# Designing a nanobody against ribosomal protein bS6

The target is bacterial small ribosomal subunit protein bS6: MPLYEHVMIARQDLSNTQAEGLIEHFGTVLSDNGGKLVDHEYWGVKTMAYKINKNRKGHYAFLRSDAPAPAVHEMERLMRLHDDVMRVLTIKVDEHAELPSVQMQKREERGDRRERR

The starting nanobody is: QVQLQESGGGLVQAGGSLRLSCAASGGISIRFIMAWFRQAPGKAREFAAGINLLMEDTDYEDSVKGRFTISRDNAKNTMYLQMNSLKPEDTAVYYCAALNTLNIPIRSPESEFNYWGKGTQVTVSS

The site spans target strands bearing E5, V7, W43, Y60, F62 and I91, plus neighboring loops and a helix. All structures and binding outcomes here are computed, not measured.

Numbering is sequential along each chain, without an antibody scheme. Residues belong to the binder unless marked as the target's. Each design modifies the baseline, the best design so far.

## CDR2 and CDR3 at the target's strands and loops

Problem: M55 grazes target A49 and Y60, while T101's backbone hydrogen-bonds to target Q103. Does M55E/T101G leave affinity intact?

Solution: Yes, predicted affinity is intact, and the baseline stays. E55 hydrogen-bonds to target Y60 and the backbone of target A49, perhaps offsetting the bond lost at 101.

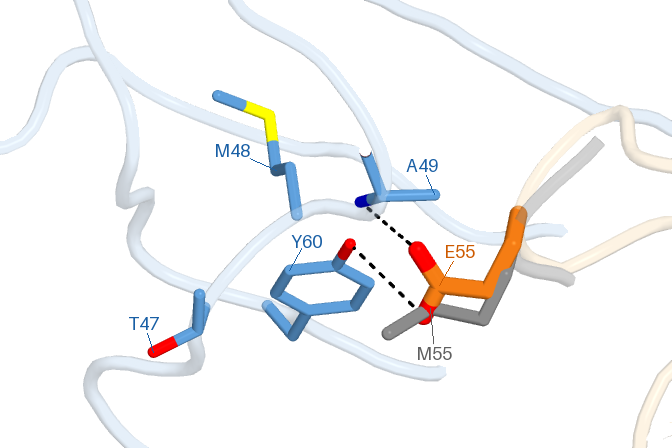
M55E near target A49 and Y60, with the old side chain gray, the new orange and target residues blue. Throughout, dashed lines are the polar contacts of just the one model drawn; a bond that most other predictions lack is treated as absent in the text.

Problem: L54 rests against target V7, W43 and Y60, whereas M55 makes only glancing contact. Would you expect L54I/M55E to help engagement?

Solution: No, modelled engagement seems unaffected. I54 keeps the same partners and E55 meets target A49, suggesting that either branched hydrophobic residue suits position 54.

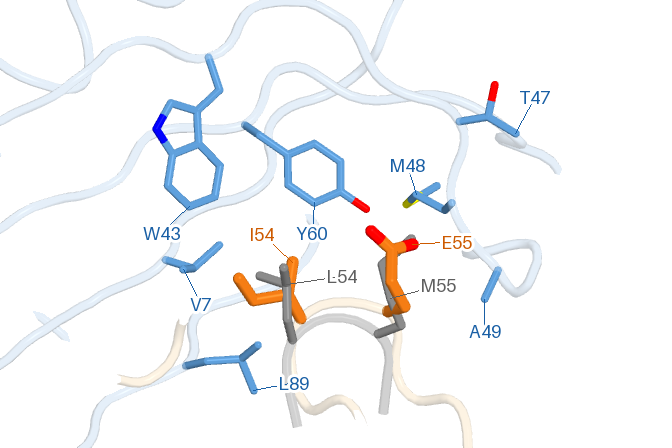
L54I/M55E near target V7, W43, A49 and Y60.

Problem: I28 brushes target V93, N100 contacts target V102, and T101 bonds to target Q103. You need at least baseline affinity. Does I28F/N100D/T101G clear that bar?

Solution: Yes, it is predicted to match the baseline, which stays. F28 and G101 barely reach the target and D100 retains target V102, so little seems gained.

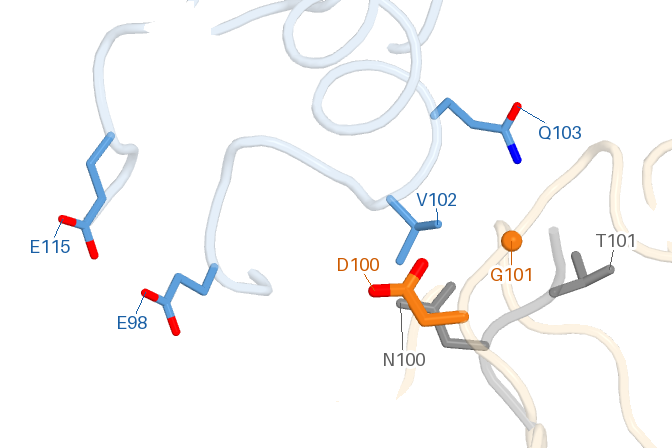
N100D/T101G near target V102 and Q103.

Problem: M55 skims target A49, and N100 leans on target V102. Does affinity survive M55E/N100Y?

Solution: Yes, computed affinity is about the same, and neither substitution is kept. E55 bonds to target Y60, and Y100 reaches target L99, P100 and Q105. The pose shifts and R31 loses hydrogen bonds, possibly cancelling those gains.

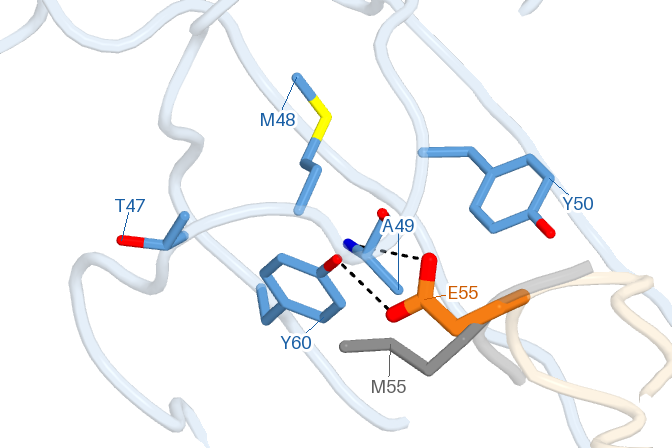
M55E near target A49, Y50 and Y60.

Problem: Starting from those same contacts with target A49 and V102, should M55I/N100H help engagement?

Solution: No, it is predicted to hinder engagement greatly. No reliable pose emerges, so contacts cannot explain why.

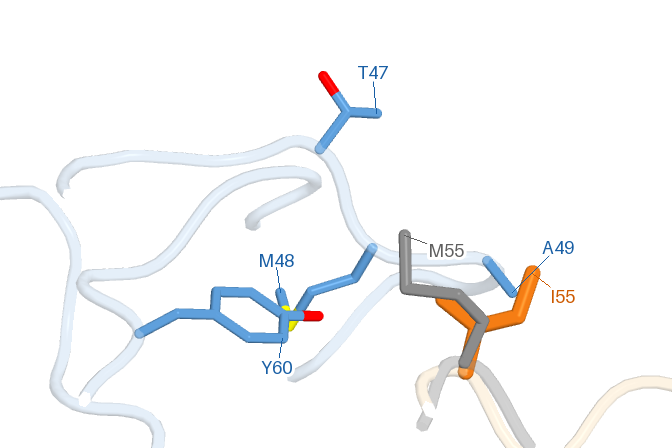
M55I laid onto the earlier design's pose, near target A49 and Y60.

## CDR1 and CDR2 across the sheet

Problem: I28 grazes target V93, L54 covers target V7, W43 and Y60, and E112 has no stable partner. Does I28F/L54I/E112R at least equal the baseline?

Solution: Yes, it surpasses it in predicted binding and becomes the baseline. F28 packs against target I91, I54 adds target L89, and R112 has no stable partner either. Fuller hydrophobic coverage may explain the gain, although I28F and L54I each appeared in a neutral design.

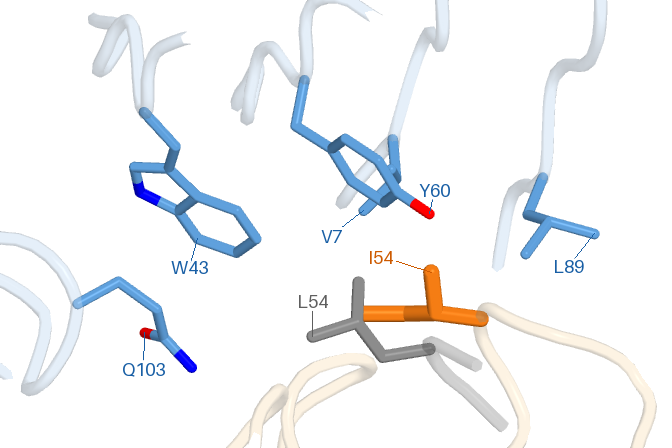
L54I near target V7, W43, Y60 and L89.

Problem: G27's backbone now bonds to target E95, and M55 lies against target M48, A49 and Y60. Does G27N/M55V preserve affinity?

Solution: No, predicted affinity drops. N27 loses the bond, and the shorter V55 retains only target Y60. Either loss could matter.

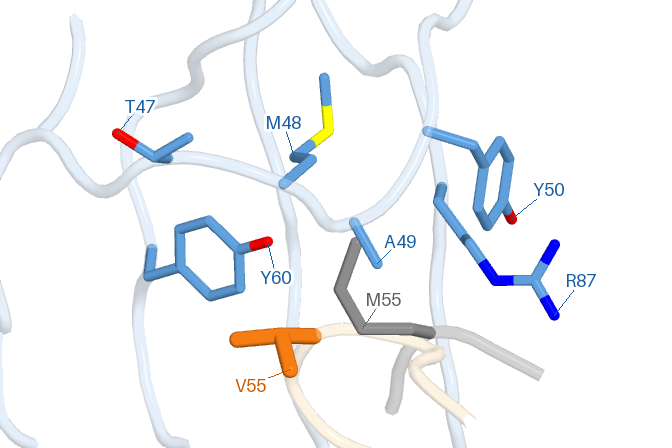
M55V near target M48, A49 and Y60.

Problem: R31 lies on target W43 and F62 and bonds to target E98 and S101. N52 lacks steady contact, and N103 brushes target K46. Would R31V/N52T/N103W help engagement?

Solution: No, modelled engagement weakens. None of the new residues makes substantial contact, and the shifted pose pulls I30 off target V7 and L89. Losing arginine's reach is a plausible cause.

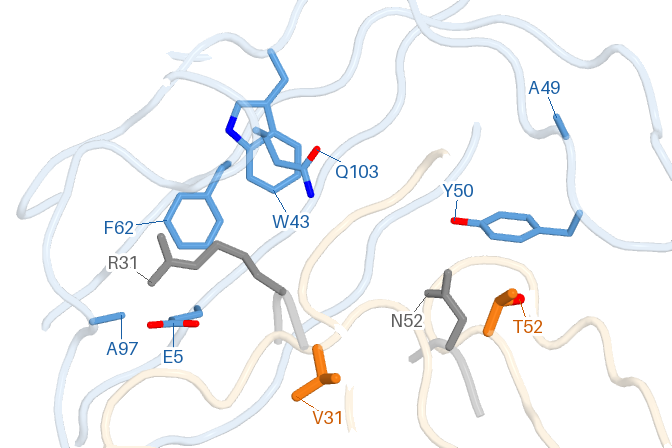
R31V/N52T near target E5, W43, Y50 and F62.

Problem: I30 nestles among target E5, V7, F62, L89 and I91. L53 skims target L89 and I91, and N103 target K46. Does I30L/L53M/N103H meet the baseline's standard?

Solution: No, predicted binding falls short. L30 gains target H6 but loses target V7 and F62, while M53 and H103 offer little contact. Isoleucine's shape may fit this patch better.

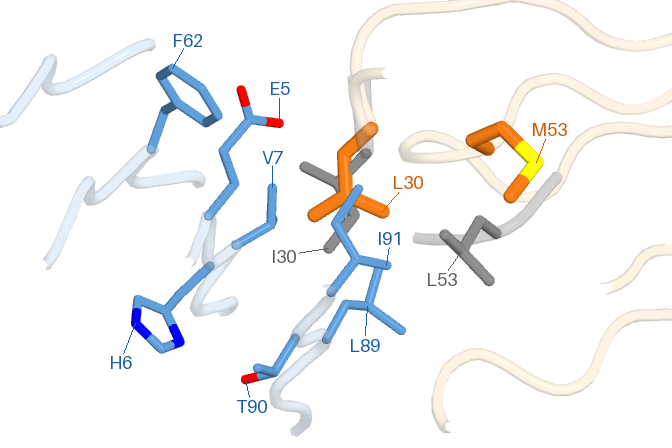
I30L/L53M near target H6, V7, F62 and L89.

Problem: R31, I54 and L102 all touch target W43, and the latter two also touch target Y60. Does R31V/I54E/L102I leave affinity intact?

Solution: No, computed affinity drops sharply. The pose shifts and all three positions lose target W43, although E54 hydrogen-bonds to target Y60. A charge on this hydrophobic patch probably compounds the loss of arginine.

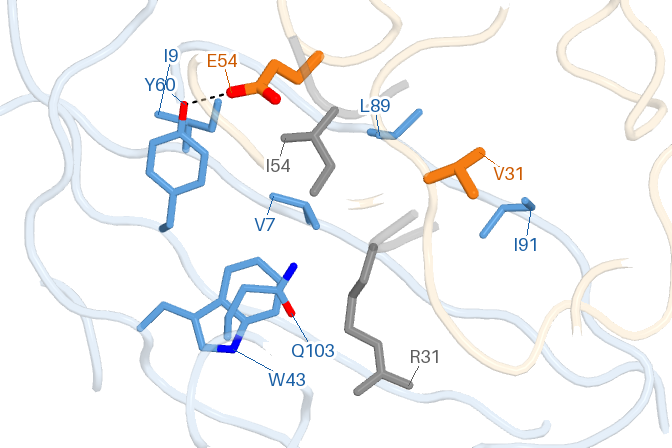
I54E/R31V near target V7, I9, W43 and Y60.

## CDR3 and CDR1 along the loop, helix and sheet

Problem: N100 and T101 now only brush target V102, with T101 also near target Q103. Would you expect N100Y/T101G to help engagement?

Solution: Yes, it is predicted to help greatly, and this becomes the baseline. In a shifted pose, Y100 spreads over target L99, P100, V102 and Q105, hydrogen-bonding to target P100 and Q105. R31 gains a salt bridge to target E5.

Flexible glycine may let the ring settle. Each substitution appeared earlier without a gain, so the benefit seems to need their pairing or this background.

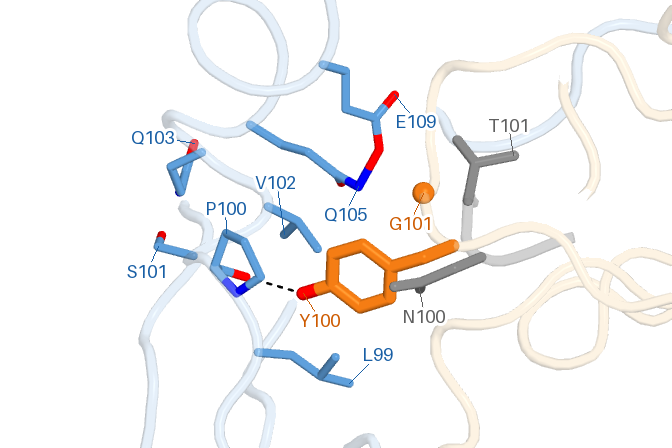
N100Y/T101G near target L99, P100, V102 and Q105.

Problem: G27 grazes target E95, N103 grazes target K106, and S111 has no steady partner. Is G27S/N103I/S111R at least as good as the baseline?

Solution: No, its predicted binding is weaker. S27 meets target E95, but I103 and R111 add little. R31's salt bridge and Y100's bond to target Q105 disappear, which may explain the decline.

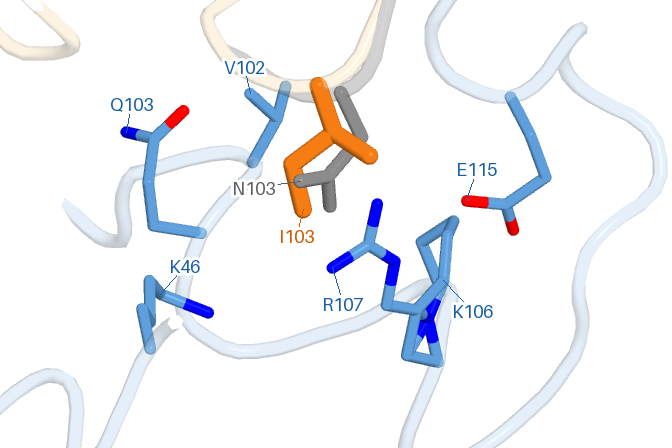
N103I near target K46, Q103 and K106, with the old binder laid onto the new pose.

Problem: F28 rests on target I91, and Y100 contacts the target stretch from L99 to Q105. Does affinity hold with F28H/Y100E?

Solution: No, modelled affinity falls steeply. The pose moves, H28 merely skims target A97, and E100 keeps only target V102. Lost ring packing at either position is a likely reason.

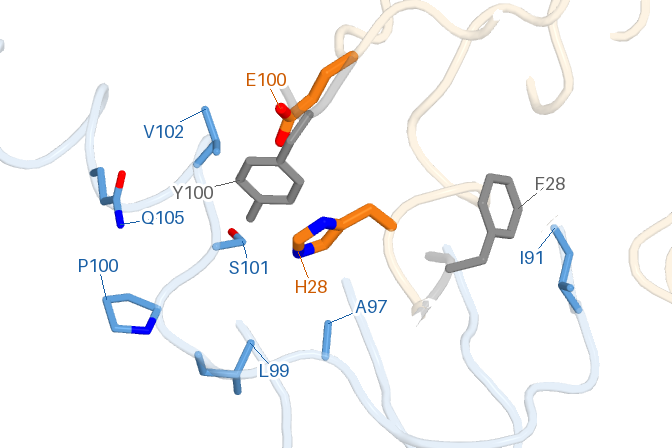
Y100E/F28H near target I91, L99, P100 and V102.

Problem: Y100 holds that same stretch, while I104 and R112 barely reach target E109. Should Y100D/I104V/R112E improve engagement?

Solution: No, predicted engagement is far worse. D100 retains only target V102, V104 and E112 lack steady contact, and R31 loses its salt bridge as the pose shifts. Aspartate is probably too small and polar to replace tyrosine.

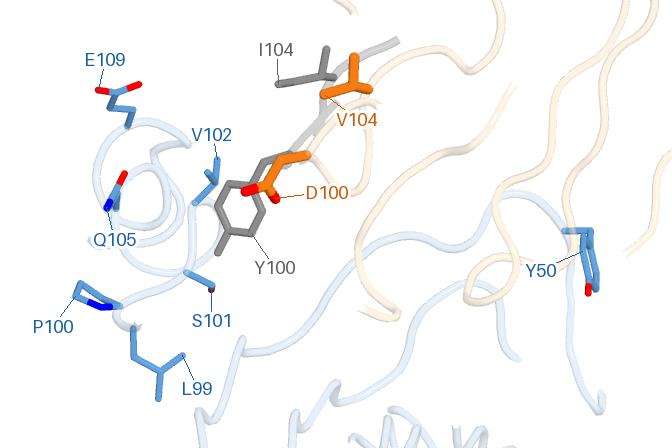
Y100D/I104V near target Y50, L99, V102 and Q105.

Problem: I30 sits against target V7, F62 and I91, while T58 makes no lasting contact. Does I30F/T58L clear the baseline's bar?

Solution: No, computed binding falls short. F30 touches more of the sheet but loses target F62, and L58 remains unengaged. The bulkier ring may disturb its neighbors, since R31 loses its salt bridge and F32 leaves target L99.

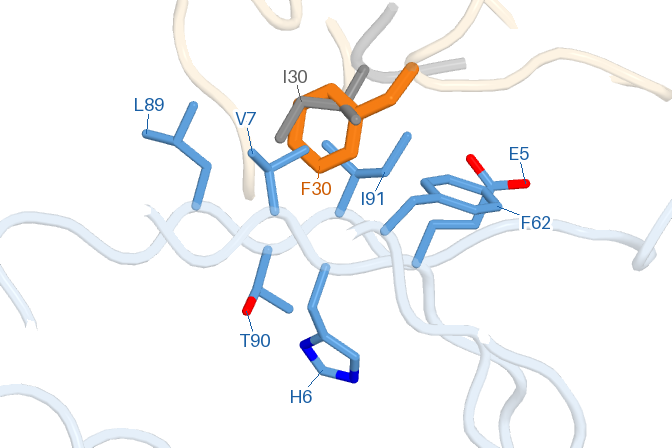
I30F near target E5, V7, F62 and I91.

Problem: F28 contacts target I91, I54 covers target V7, W43 and Y60, and Y100 lies along the target loop. Does F28I/I54L/Y100D preserve affinity?

Solution: No, predicted affinity drops heavily. In a shifted pose, I28 loses target I91, L54 loses target W43, and D100 holds only target V102. Tyrosine's removal is the likeliest cause, as every design replacing it fares far worse, though none isolates it.

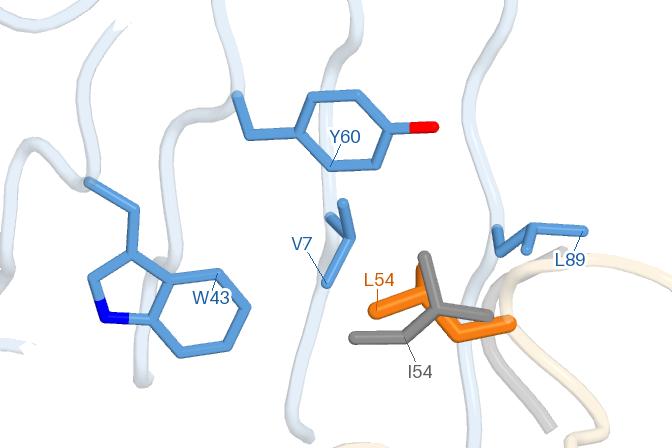
I54L near target V7, W43, Y60 and L89.

## The whole interface

The best design carries I28F/L54I/N100Y/T101G/E112R. It has a confidently modelled interface and is predicted to bind far better than the start.

Its sequence is: QVQLQESGGGLVQAGGSLRLSCAASGGFSIRFIMAWFRQAPGKAREFAAGINLIMEDTDYEDSVKGRFTISRDNAKNTMYLQMNSLKPEDTAVYYCAALYGLNIPIRSPESRFNYWGKGTQVTVSS

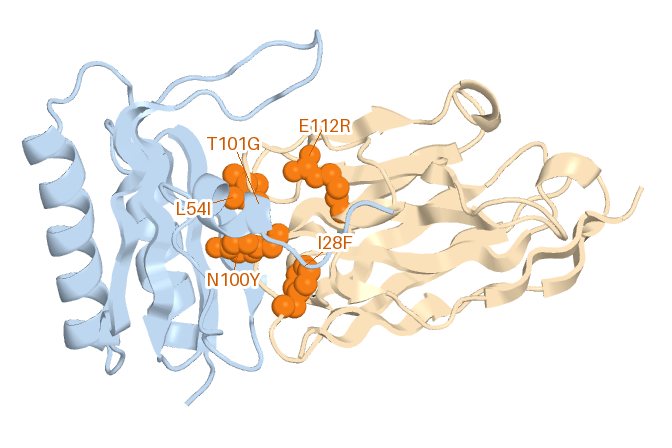
The final complex, with the target pale blue, the binder pale orange and side chains that differ from the start as orange spheres.

The predictions favor hydrophobic coverage of the sheet: F28 on target I91, I30 on target V7 and F62, and I54 and L102 on target W43. They also favor a long, positive R31 reaching target E5, and an aromatic Y100, paired with G101, along the target stretch from L99 to Q105. R112 comes along without a clear interface role.

Because the substitutions come in groups, individual preferences remain inferences. Within that limit, the predictions argue against leucine or phenylalanine at 30, valine at 31, a negative charge at 54, β-branched residues at 55, and trading Y100 for an acidic side chain.